Researcher: Let's go through a computational redesign of an antibody Fv against a bacterial Asp23/Gls24 family envelope stress response protein. Residues are numbered sequentially along each chain.
Target: MKGEVNVDISPNVIVSIASKAAMEVKGVYGLETPSNVSFLRRPQPHGVKVGISDNKIRLEIYIIAEEGFYLPEVGLNLQEHIKEEVERTTGMNVERVDVYIQGIHFSKSEEVEE
Starting HC and LC: VH: QVQLQQSGPELVRPGVSVKISCKGSGYTFTDHIIHWVKQSHAESLEWIGVILPKRGTTNYNQKFKDKATMTVDISSSTAYLELARLTSEDSAIYYCARPMSKSSGGSYWGQGTLVTVSS VL: DIVMTQTPKFLLVSAGDKVTITCKASQSVGSYITWYQQKPGQSPKLLIYYASKRFTGVPDRFTGSGYGTDFTFTISTVQAEDLAVYFCQQYSTVTVTFGGGTKVEIK

The two are predicted to dock like this:
Amino acid sequence: MKGEVNVDISPNVIVSIASKAAMEVKGVYGLETPSNVSFLRRPQPHGVKVGISDNKIRLEIYIIAEEGFYLPEVGLNLQEHIKEEVERTTGMNVERVDVYIQGIHFSKSEEVEE
Amino acid sequence: QVQLQQSGPELVRPGVSVKISCKGSGYTFTDHIIHWVKQSHAESLEWIGVILPKRGTTNYNQKFKDKATMTVDISSSTAYLELARLTSEDSAIYYCARPMSKSSGGSYWGQGTLVTVSS
Amino acid sequence: DIVMTQTPKFLLVSAGDKVTITCKASQSVGSYITWYQQKPGQSPKLLIYYASKRFTGVPDRFTGSGYGTDFTFTISTVQAEDLAVYFCQQYSTVTVTFGGGTKVEIK
């Protein structure tokens, strides 16, 4: 049978892959659900929203960044790495990864260099 | 030691395209993002977008999504900005810029490329 | 996008005067504000980053302050060579936005 095989990938699987990929990026302290979602008490993975339409994935990633990193670069690294890992693992096309920096984690006494 | 050397001025007619280059030296080109910035007047800086050279990942200002195309050539350590369907509104100085470090928030800037669209 | 509202648009001052420029962000940017100086015919040059940190070699007369949405840049005793356009820039998100610039002219 050489026909196309469509596998329905659970959004929760996609969230798990994206969450792990996000935490691998330098400058990411953690993931955080937006405040407008935090009171919903759903089994939503914190910090990741998934939309699937026309066999394409759209992701929204909400992070707490580590202080002392250049945030536009952290964002771009997140976009690239998450897209790569989700596409590699699921075989699905990731149309868009939007990154939102919700806050900054400060390390006491840490001196920020170059 | 870090230098961003841009291509020379362009004088073009409306409706054509132009491609500006930005050659990076003194650092590992694939390790750093490149911003593109438009300066229409002395008091007007607009962010066009950013490119990560390693795989060509881009993020554009929505304003420029249909105007600008950012690419890189890793083998020559050169970033490119292509501007399509030029009008007089596109006359500006265009800069490339690379962040200085993970902490400073500032950038190294190219010398700028003047694009003049004459009618 | 985060809108950076910079005021005033221009200042005409005498050498020795204090210059104060403000930027207001449409949402909190923490301390992620950079101030650039651009002299005529030159590329922008970094003066202040992280709201208040002077870049190496920048004279003490240049200072920055603020947090969140309201930021101030000050030249305590302006000198003739400070004739330039000054820009704030936020880098607190994946996008970058600039203030509208302040032209400083010296009488």
């Amino acid at each position: 049978m050489k026909g196309e095989v469509n596998v329905d990938i659970s959004p929760n699987v996609i969230v798990s892959i994206a969450s792990k990929a996000a935490m691998e990026v330098k400058g990411v302290y953690g993931l955080e659900t937006p405040s407008n979602v935090s009171f919903l008490r759903r089994p939503q993975p914190h910090g990741v929203k998934v939309g699937i339409s026309d066999n394409k994935i759209r992701l929204e990633i909400y992070i707490i960044a580590e202080e002392g990193f250049y945030l536009p670069e952290v964002g771009l690294n997140l976009q690239e790495h998450i897209k790569e890992e989700v596409e590699r693992t699921t075989g699905m096309n990731v149309e868009r990864v939007d990154v939102y920096i919700q806050g900054i984690h400060f390390s006491k006494s840490e001196e920020v260099e170059e | 030691q870090v230098q961003l050397q841009q291509s020379g001025p362009e004088l073009v007619r409306p409706g054509v395209s132009v491609k500006i280059s930005c050659k990076g030296s003194g650092y590992t080109f694939t390790d750093h993002i490149i911003h593109w910035v438009k300066q229409s007047h002395a008091e007007s800086l607009e962010w066009i977008g950013v490119i990560l050279p390693k795989r060509g990942t881009t993020n554009y200002n929505q304003k420029f999504k249909d105007k600008a195309t950012m690419t890189v050539d890793i083998s020559s350590s050169t970033a490119y900005l292509e501007l399509a369907r030029l009008t007089s509104e596109d006359s500006a100085i265009y800069y490339c810029a690379r962040p200085m470090s993970k902490s400073s928030g500032g950038s190294y800037w190219g010398q700028g490329t003047l694009v003049t669209v004459s009618s | 996008d985060i809108v950076m509202t910079q005021t005033p648009k221009f200042l005409l001052v005498s050498a020795g005067d204090k210059v104060t420029i403000t930027c207001k962000a449409s949402q909190s940017v923490g301390s992620y504000i950079t101030w650039y100086q651009q002299k005529p015919g030159q590329s922008p040059k970094l003066l202040i980053y992280y709201a208040s940190k002077r870049f190496t070699g920048v004279p003490d007369r240049f200072t920055g302050s603020g947090y969140g949405t309201d930021f101030t840049f000050t030249i305590s005793t302006v000198q003739a060579e400070d004739l330039a356009v000054y820009f704030c820039q936020q880098y607190s998100t994946v996008t970058v936005t600039f203030g509208g610039g302040t032209k400083v002219e010296i009488k």
How does this starting design sit?

Modeller: Every structure and outcome we discuss is computed, not measured, so whether any of these designs really binds is unknown. I mark binder residues HC or LC; all others belong to the target.

In the model, the antibody covers a loop at E67 to Y70, the helical stretch from L71 to E84, and strand residues V99, I101 and I104. HC I33 packs against Y70, E73 and L76, while HC H35 hydrogen-bonds to Y70. From CDR-H2, HC V50 and L52 rest on L76, HC R55 forms salt bridges with E80 and E84, and HC T57 hydrogen-bonds to E80. On the other side, LC Y32 covers L71 and I104, LC Y50 hydrogen-bonds to E67, LC Y91 packs on Y70 and P72, and LC V94 meets V99. This is the first baseline.

Researcher: Trial 1 changes one CDR-H2 residue lying on L76: HC L52→I. What happens?

Modeller: It ranks far lower, so the baseline stays. HC I52 still packs on L76, and the only listed loss is HC K102's contact with F69, over in CDR-H3. Swapping one greasy side chain for another of the same size keeps the local contact, so the contacts don't explain so large a drop.

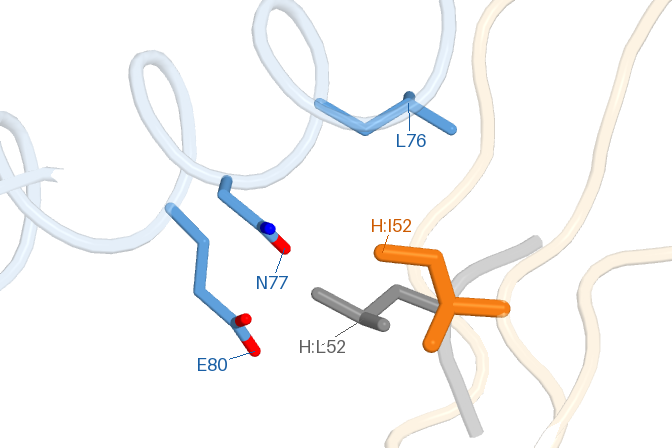
Trial 1: HC L52→I, old side chain gray and new one orange, with the target's L76, N77 and E80 in blue. In every panel, a dashed line is a polar contact in that particular model; a bond that most other predictions lack is treated as absent in the text.

Researcher: Trial 2 pairs HC S101→N in CDR-H3, near Y70, with LC T93→Y in CDR-L3, near L71, P72 and I101. How does the pair do?

Modeller: The modelled interaction gets weaker, and the baseline holds. HC N101 loses even the light touch S101 had on Y70, and the larger LC Y93 still only grazes its three neighbours. LC Y32 gains a side-chain hydrogen bond to the backbone of G68, but HC K102 leaves F69 and LC Y91 leaves P72. Those lost contacts may outweigh the gain; the pair doesn't show which mutation matters.

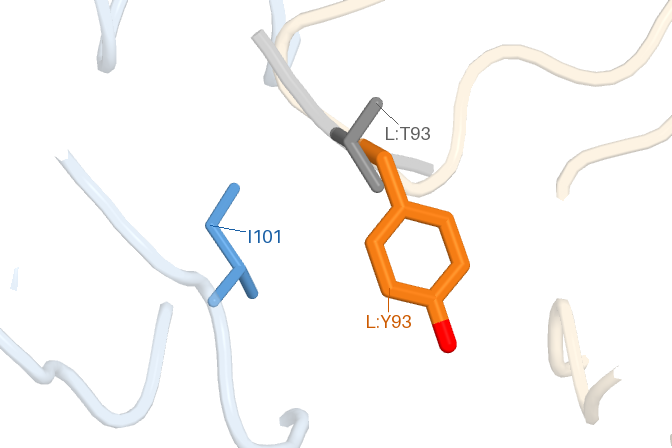
Trial 2: LC T93→Y beside the target's I101.

Researcher: In trial 3, HC I33→P alters the CDR-H1 residue on Y70, E73 and L76, and LC V94→I enlarges the CDR-L3 residue on V99. Where does that land?

Modeller: Far below the baseline, which is kept. HC P33 holds only E73, and LC I94 shifts from V99 to G75. HC K102 also loses F69, despite new contacts from LC Y32 to the G68 backbone and from LC Y67 to F106. A likely factor is the lost hydrophobic cover on Y70 and L76, though the two mutations can't be separated.

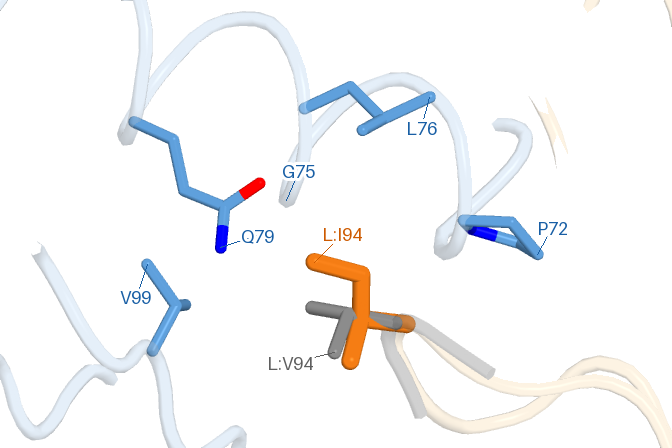
Trial 3: LC V94→I with the target's P72, G75, L76, Q79 and V99.

Researcher: Trial 4 takes HC V50→W, in CDR-H2 on L76, together with LC Y50→L, in CDR-L2 where the tyrosine hydrogen-bonds to E67. Does the interface accept them?

Modeller: This one underperforms in silico by a wide margin and is dropped. The prediction doesn't settle on a trustworthy placement, so there are no new contacts to read. Tryptophan is much bulkier than valine, and leucine can't hydrogen-bond to E67 through its side chain; either could contribute.

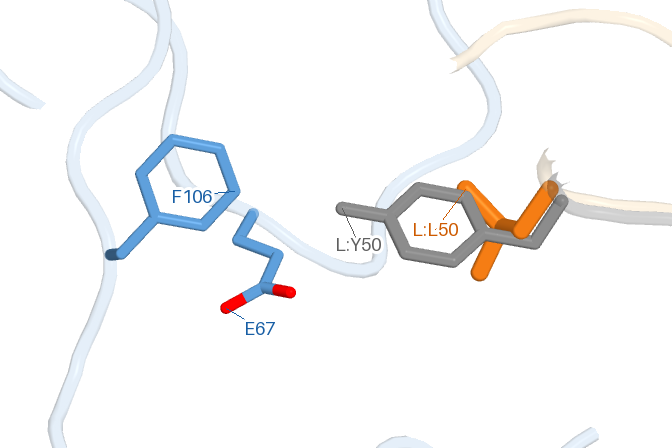
Trial 4: LC Y50→L, laid onto the earlier design's pose, near the target's E67 and F106.

Researcher: Trial 5 stays in CDR-L3, with LC Y91→I, at the residue on Y70 and P72, and LC T93→Y again. What comes out?

Modeller: The pair is expected to be a weaker binder than the baseline, which carries on. LC I91 still packs on Y70 and P72, LC Y93 now packs on I101, and LC Y32 gains a side-chain hydrogen bond to the backbone of F69. On contacts alone this looks no poorer. Isoleucine does lack tyrosine's aromatic ring, which may matter beside Y70, but that is only a guess.

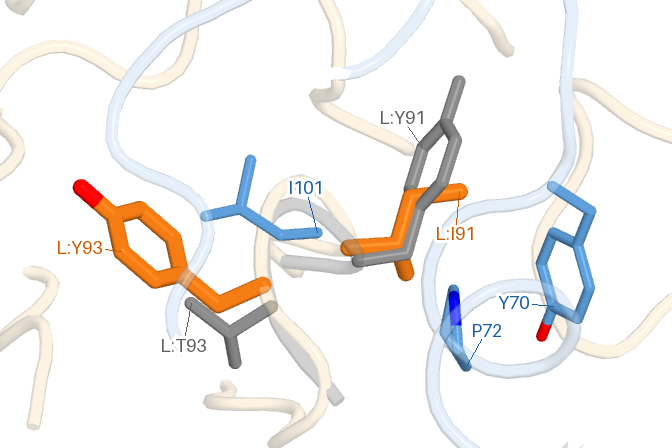
Trial 5: LC T93→Y and LC Y91→I around the target's Y70, P72 and I101.

Researcher: Trial 6 combines HC H35→M, at the CDR-H1 hydrogen bond to Y70, with HC S101→H in CDR-H3. Does it move the ranking?

Modeller: Downward, so neither mutation is carried forward. HC M35 merely grazes Y70, and HC H101 touches E73 lightly. HC I33 loses L76, and HC K102 gives up its backbone-to-backbone hydrogen bond with Y70 while picking up G68. Methionine's side chain can't replace histidine's polar contact, a plausible part of the decline.

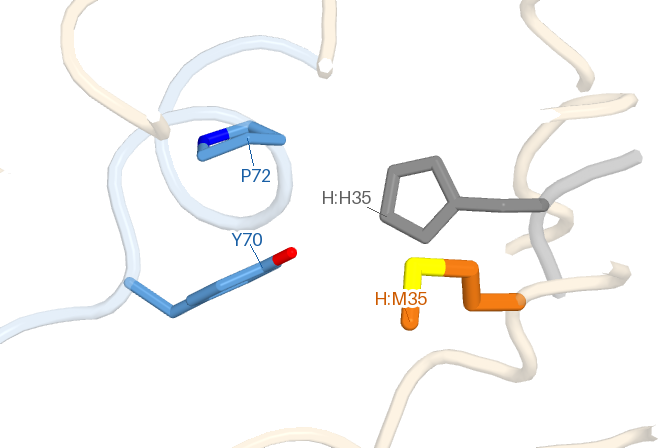
Trial 6: HC H35→M near the target's Y70 and P72.

Researcher: Trial 7 turns to the acidic helix, where HC R55 pairs with E80 and E84 and HC T57 hydrogen-bonds to E80. The mutations are HC R55→E and HC T57→N. What is the effect?

Modeller: They are expected to reduce affinity, and the baseline remains. HC E55 loses both salt bridges and sits close to E80 with the same negative charge. HC N57 lacks the threonine's hydrogen bond and only skims L76, Q79 and E80. Charge repulsion is the likeliest reason, although HC T57→N may contribute.

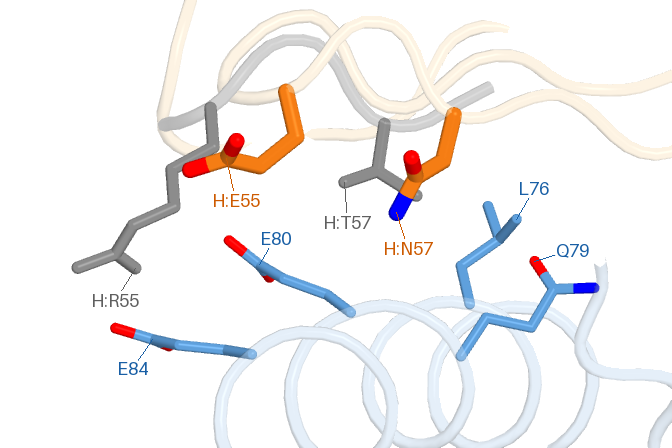
Trial 7: HC R55→E and HC T57→N facing the target's L76, Q79, E80 and E84.

Researcher: Trial 8 returns to CDR-H1 with HC I33→V, a small trim, and HC H35→R, a larger and charged replacement. How does it compare?

Modeller: It ranks far lower than the baseline, which stands. Again the model finds no placement it can trust, so the fate of the contacts with Y70, E73 and L76 is unknown. Arginine's size and charge may suit the space beside Y70 poorly, but the pairing leaves that open.

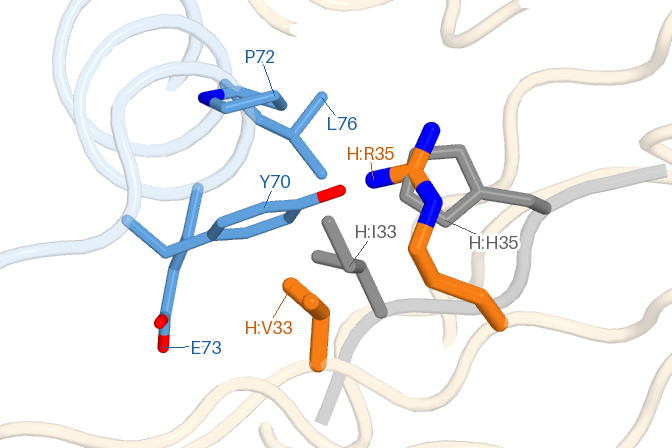
Trial 8: HC I33→V and HC H35→R near the target's Y70, P72, E73 and L76.

Researcher: Trial 9 revisits the leucine on L76, alone this time: HC L52→K. Does a charged side chain work there?

Modeller: Yes, the modelled interaction gets stronger, and HC K52 joins the baseline. It forms a salt bridge with E80 and a hydrogen bond to N77. HC T57 moves from E80 to Q79, HC K102 loses F69, and LC Y32 and LC Y67 gain contacts with the G68 backbone and F106. The opposite charges of lysine and E80 offer a natural explanation, one unavailable to leucine or isoleucine.

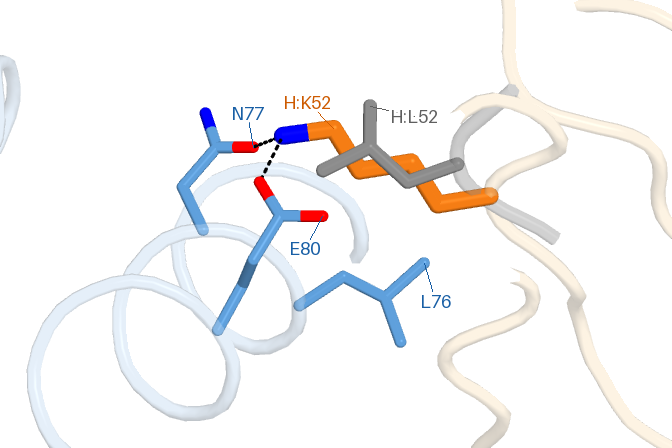
Trial 9: HC L52→K with the target's L76, N77 and E80.

Researcher: Trial 10 builds on that with HC S104→K, in CDR-H3 without a steady contact, and LC V29→I, in CDR-L1 just touching I104. What do the predictions say?

Modeller: The pair outperforms the baseline in silico, so both mutations are carried forward. Yet HC K104 only brushes G68 and Y70, LC I29 has no steady contact, and HC H35 loses some packing on Y70. The contacts don't account for the gain, and neither mutation can claim it.

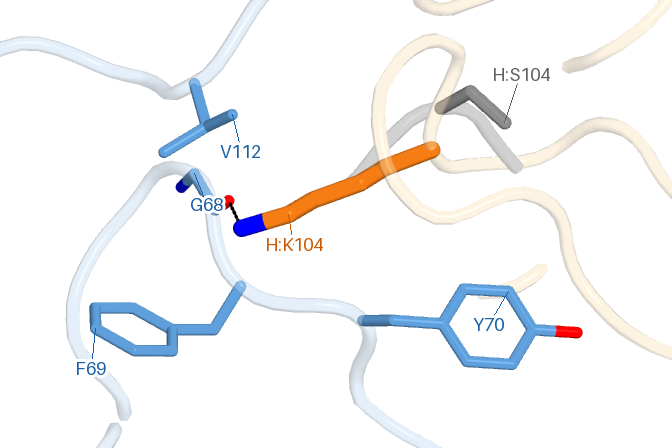
Trial 10: HC S104→K near the target's G68, F69, Y70 and V112.

Researcher: Trial 11 tests HC I51→T, in CDR-H2 grazing L76, and LC S92→Y, in CDR-L3 close to L71, I101 and I104. Any shift?

Modeller: Essentially none; it ranks level with the baseline and isn't adopted. LC Y92 packs on all three neighbours and hydrogen-bonds to the backbone of I101, while HC T57 and HC N59 gain hydrogen bonds to E80 and Q79. Against that, HC I33 loses Y70 and L76, and HC K52 loses L76. The gains and losses may roughly cancel.

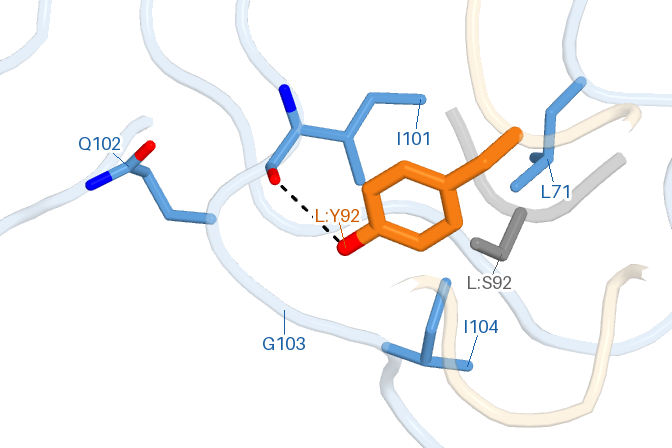
Trial 11: LC S92→Y among the target's L71, I101, Q102, G103 and I104.

Researcher: Trial 12 puts LC S92→F at that same position and adds LC V94→S, where the valine packs on V99 and I101. Better or worse?

Modeller: Worse: it ranks lower, and the baseline is unchanged. LC F92 packs on G103 and I104, but LC S94 swaps its hydrophobic packing for a hydrogen bond to the backbone of V99. HC T57 regains E80 but leaves Q79, and HC K52 loses L76. Small, polar serine covers V99 and I101 less well than valine, a possible cause that the pair can't confirm.

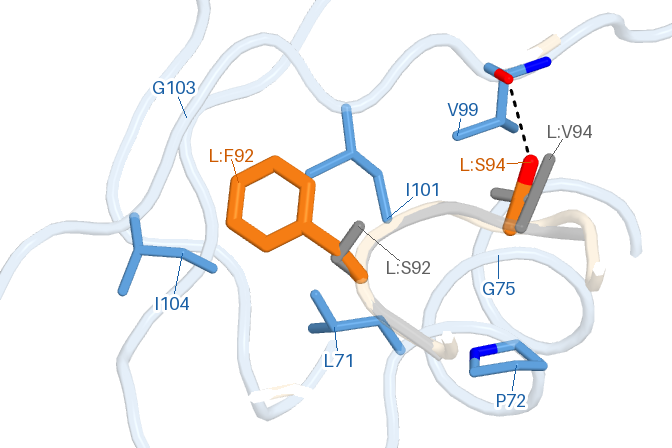
Trial 12: LC V94→S and LC S92→F with the target's L71, P72, G75, V99, I101, G103 and I104.

Researcher: Trial 13 goes smaller at one CDR-L3 position and larger at another: LC S92→G and LC V96→I, the latter near P72. How does it fare?

Modeller: It is expected to be a stronger binder, and both mutations enter the baseline. LC G92 keeps the serine's light touches, while LC I96 now packs on P72. LC V94 also reaches G75, and HC T57 regains its hydrogen bond to E80, though HC K52 leaves L76. Isoleucine's extra bulk against P72 is a reasonable explanation, but the trial doesn't isolate it.

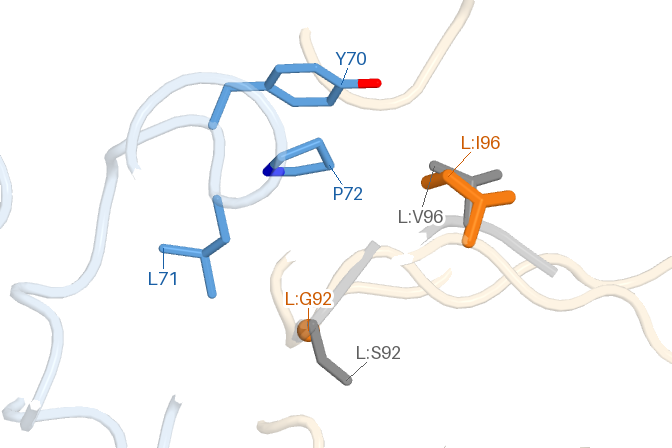
Trial 13: LC S92→G and LC V96→I beside the target's Y70, L71 and P72.

Researcher: Trial 14 is a single mutation at the CDR-L2 tyrosine that hydrogen-bonds to E67: LC Y50→R. Does charge help?

Modeller: Not noticeably; the ranking barely moves, and the baseline keeps its tyrosine. LC R50 replaces the hydrogen bond with a salt bridge to E67. Both side chains can engage that acid, which may be why they come out even.

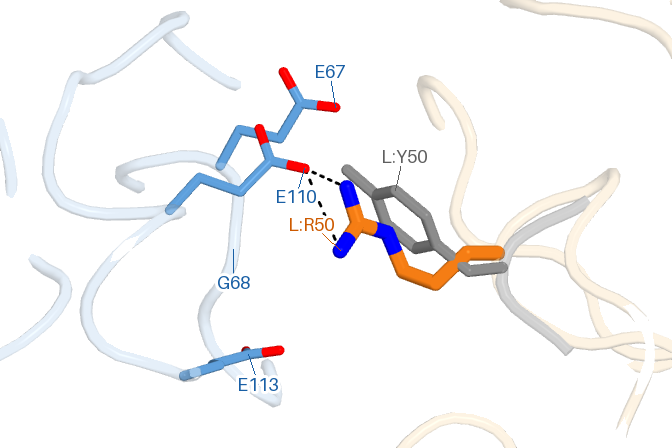
Trial 14: LC Y50→R near the target's E67, G68, E110 and E113.

Researcher: Trial 15 removes two well-connected side chains: HC R55→Y, facing E80 and E84, and LC Y32→S, on L71 and I104 with hydrogen bonds to the loop backbone. What follows?

Modeller: No clear change in rank, so the baseline stays. HC Y55 keeps E80 but loses E84 and its salt bridge, and LC S32 makes no steady contact. So much lost contact would suggest a decline, and the contacts don't explain why none is predicted.

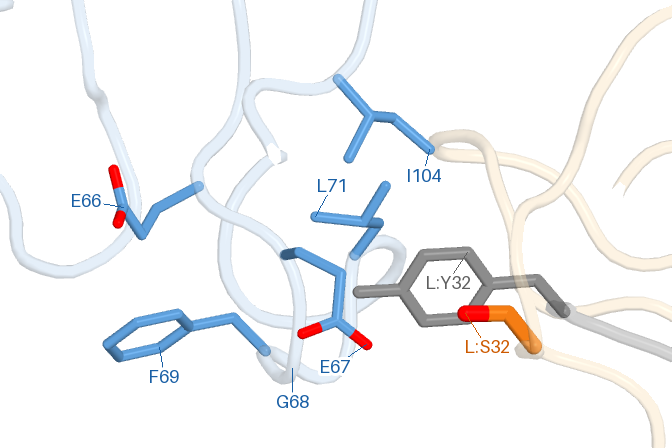
Trial 15: LC Y32→S near the target's E66, E67, G68, F69, L71 and I104.

Researcher: Which design stands at the end?

Modeller: The baseline from trial 13, carrying HC L52→K and S104→K with LC V29→I, S92→G and V96→I. It ranks far higher than the start, with a confidently modelled interface.
Final HC and LC: VH: QVQLQQSGPELVRPGVSVKISCKGSGYTFTDHIIHWVKQSHAESLEWIGVIKPKRGTTNYNQKFKDKATMTVDISSSTAYLELARLTSEDSAIYYCARPMSKSKGGSYWGQGTLVTVSS VL: DIVMTQTPKFLLVSAGDKVTITCKASQSIGSYITWYQQKPGQSPKLLIYYASKRFTGVPDRFTGSGYGTDFTFTISTVQAEDLAVYFCQQYGTVTITFGGGTKVEIK

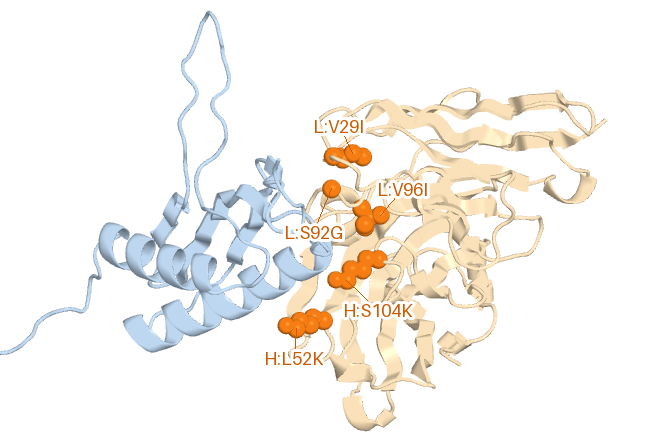
The whole final complex, target pale blue and binder pale orange, with the side chains that differ from the start as orange spheres.

Researcher: So what does this target want from a binder?

Modeller: The predictions favor positive charge from CDR-H2 towards the acidic helix. Lysine at HC 52 is the clearest lesson, because it was tested alone: it pairs with E80, while isoleucine there ranks far lower. At HC 55, arginine suits E80 and E84; avoid glutamate, though tyrosine is tolerated in its one paired trial.

Around Y70 and L76, they favor keeping HC I33, V50 and H35. Every trial altering these ranks lower, but always in pairs, so the individual blame is uncertain.

For the light chain, keep tyrosine at LC 91 and a modest hydrophobic residue, valine, at LC 94, again on paired evidence. Isoleucine at LC 96 with glycine at LC 92 is favored as a combination. LC 50 wants a side chain that can engage E67, and tyrosine or arginine serves equally. LC Y32 makes many contacts, yet the predictions don't show it to be essential.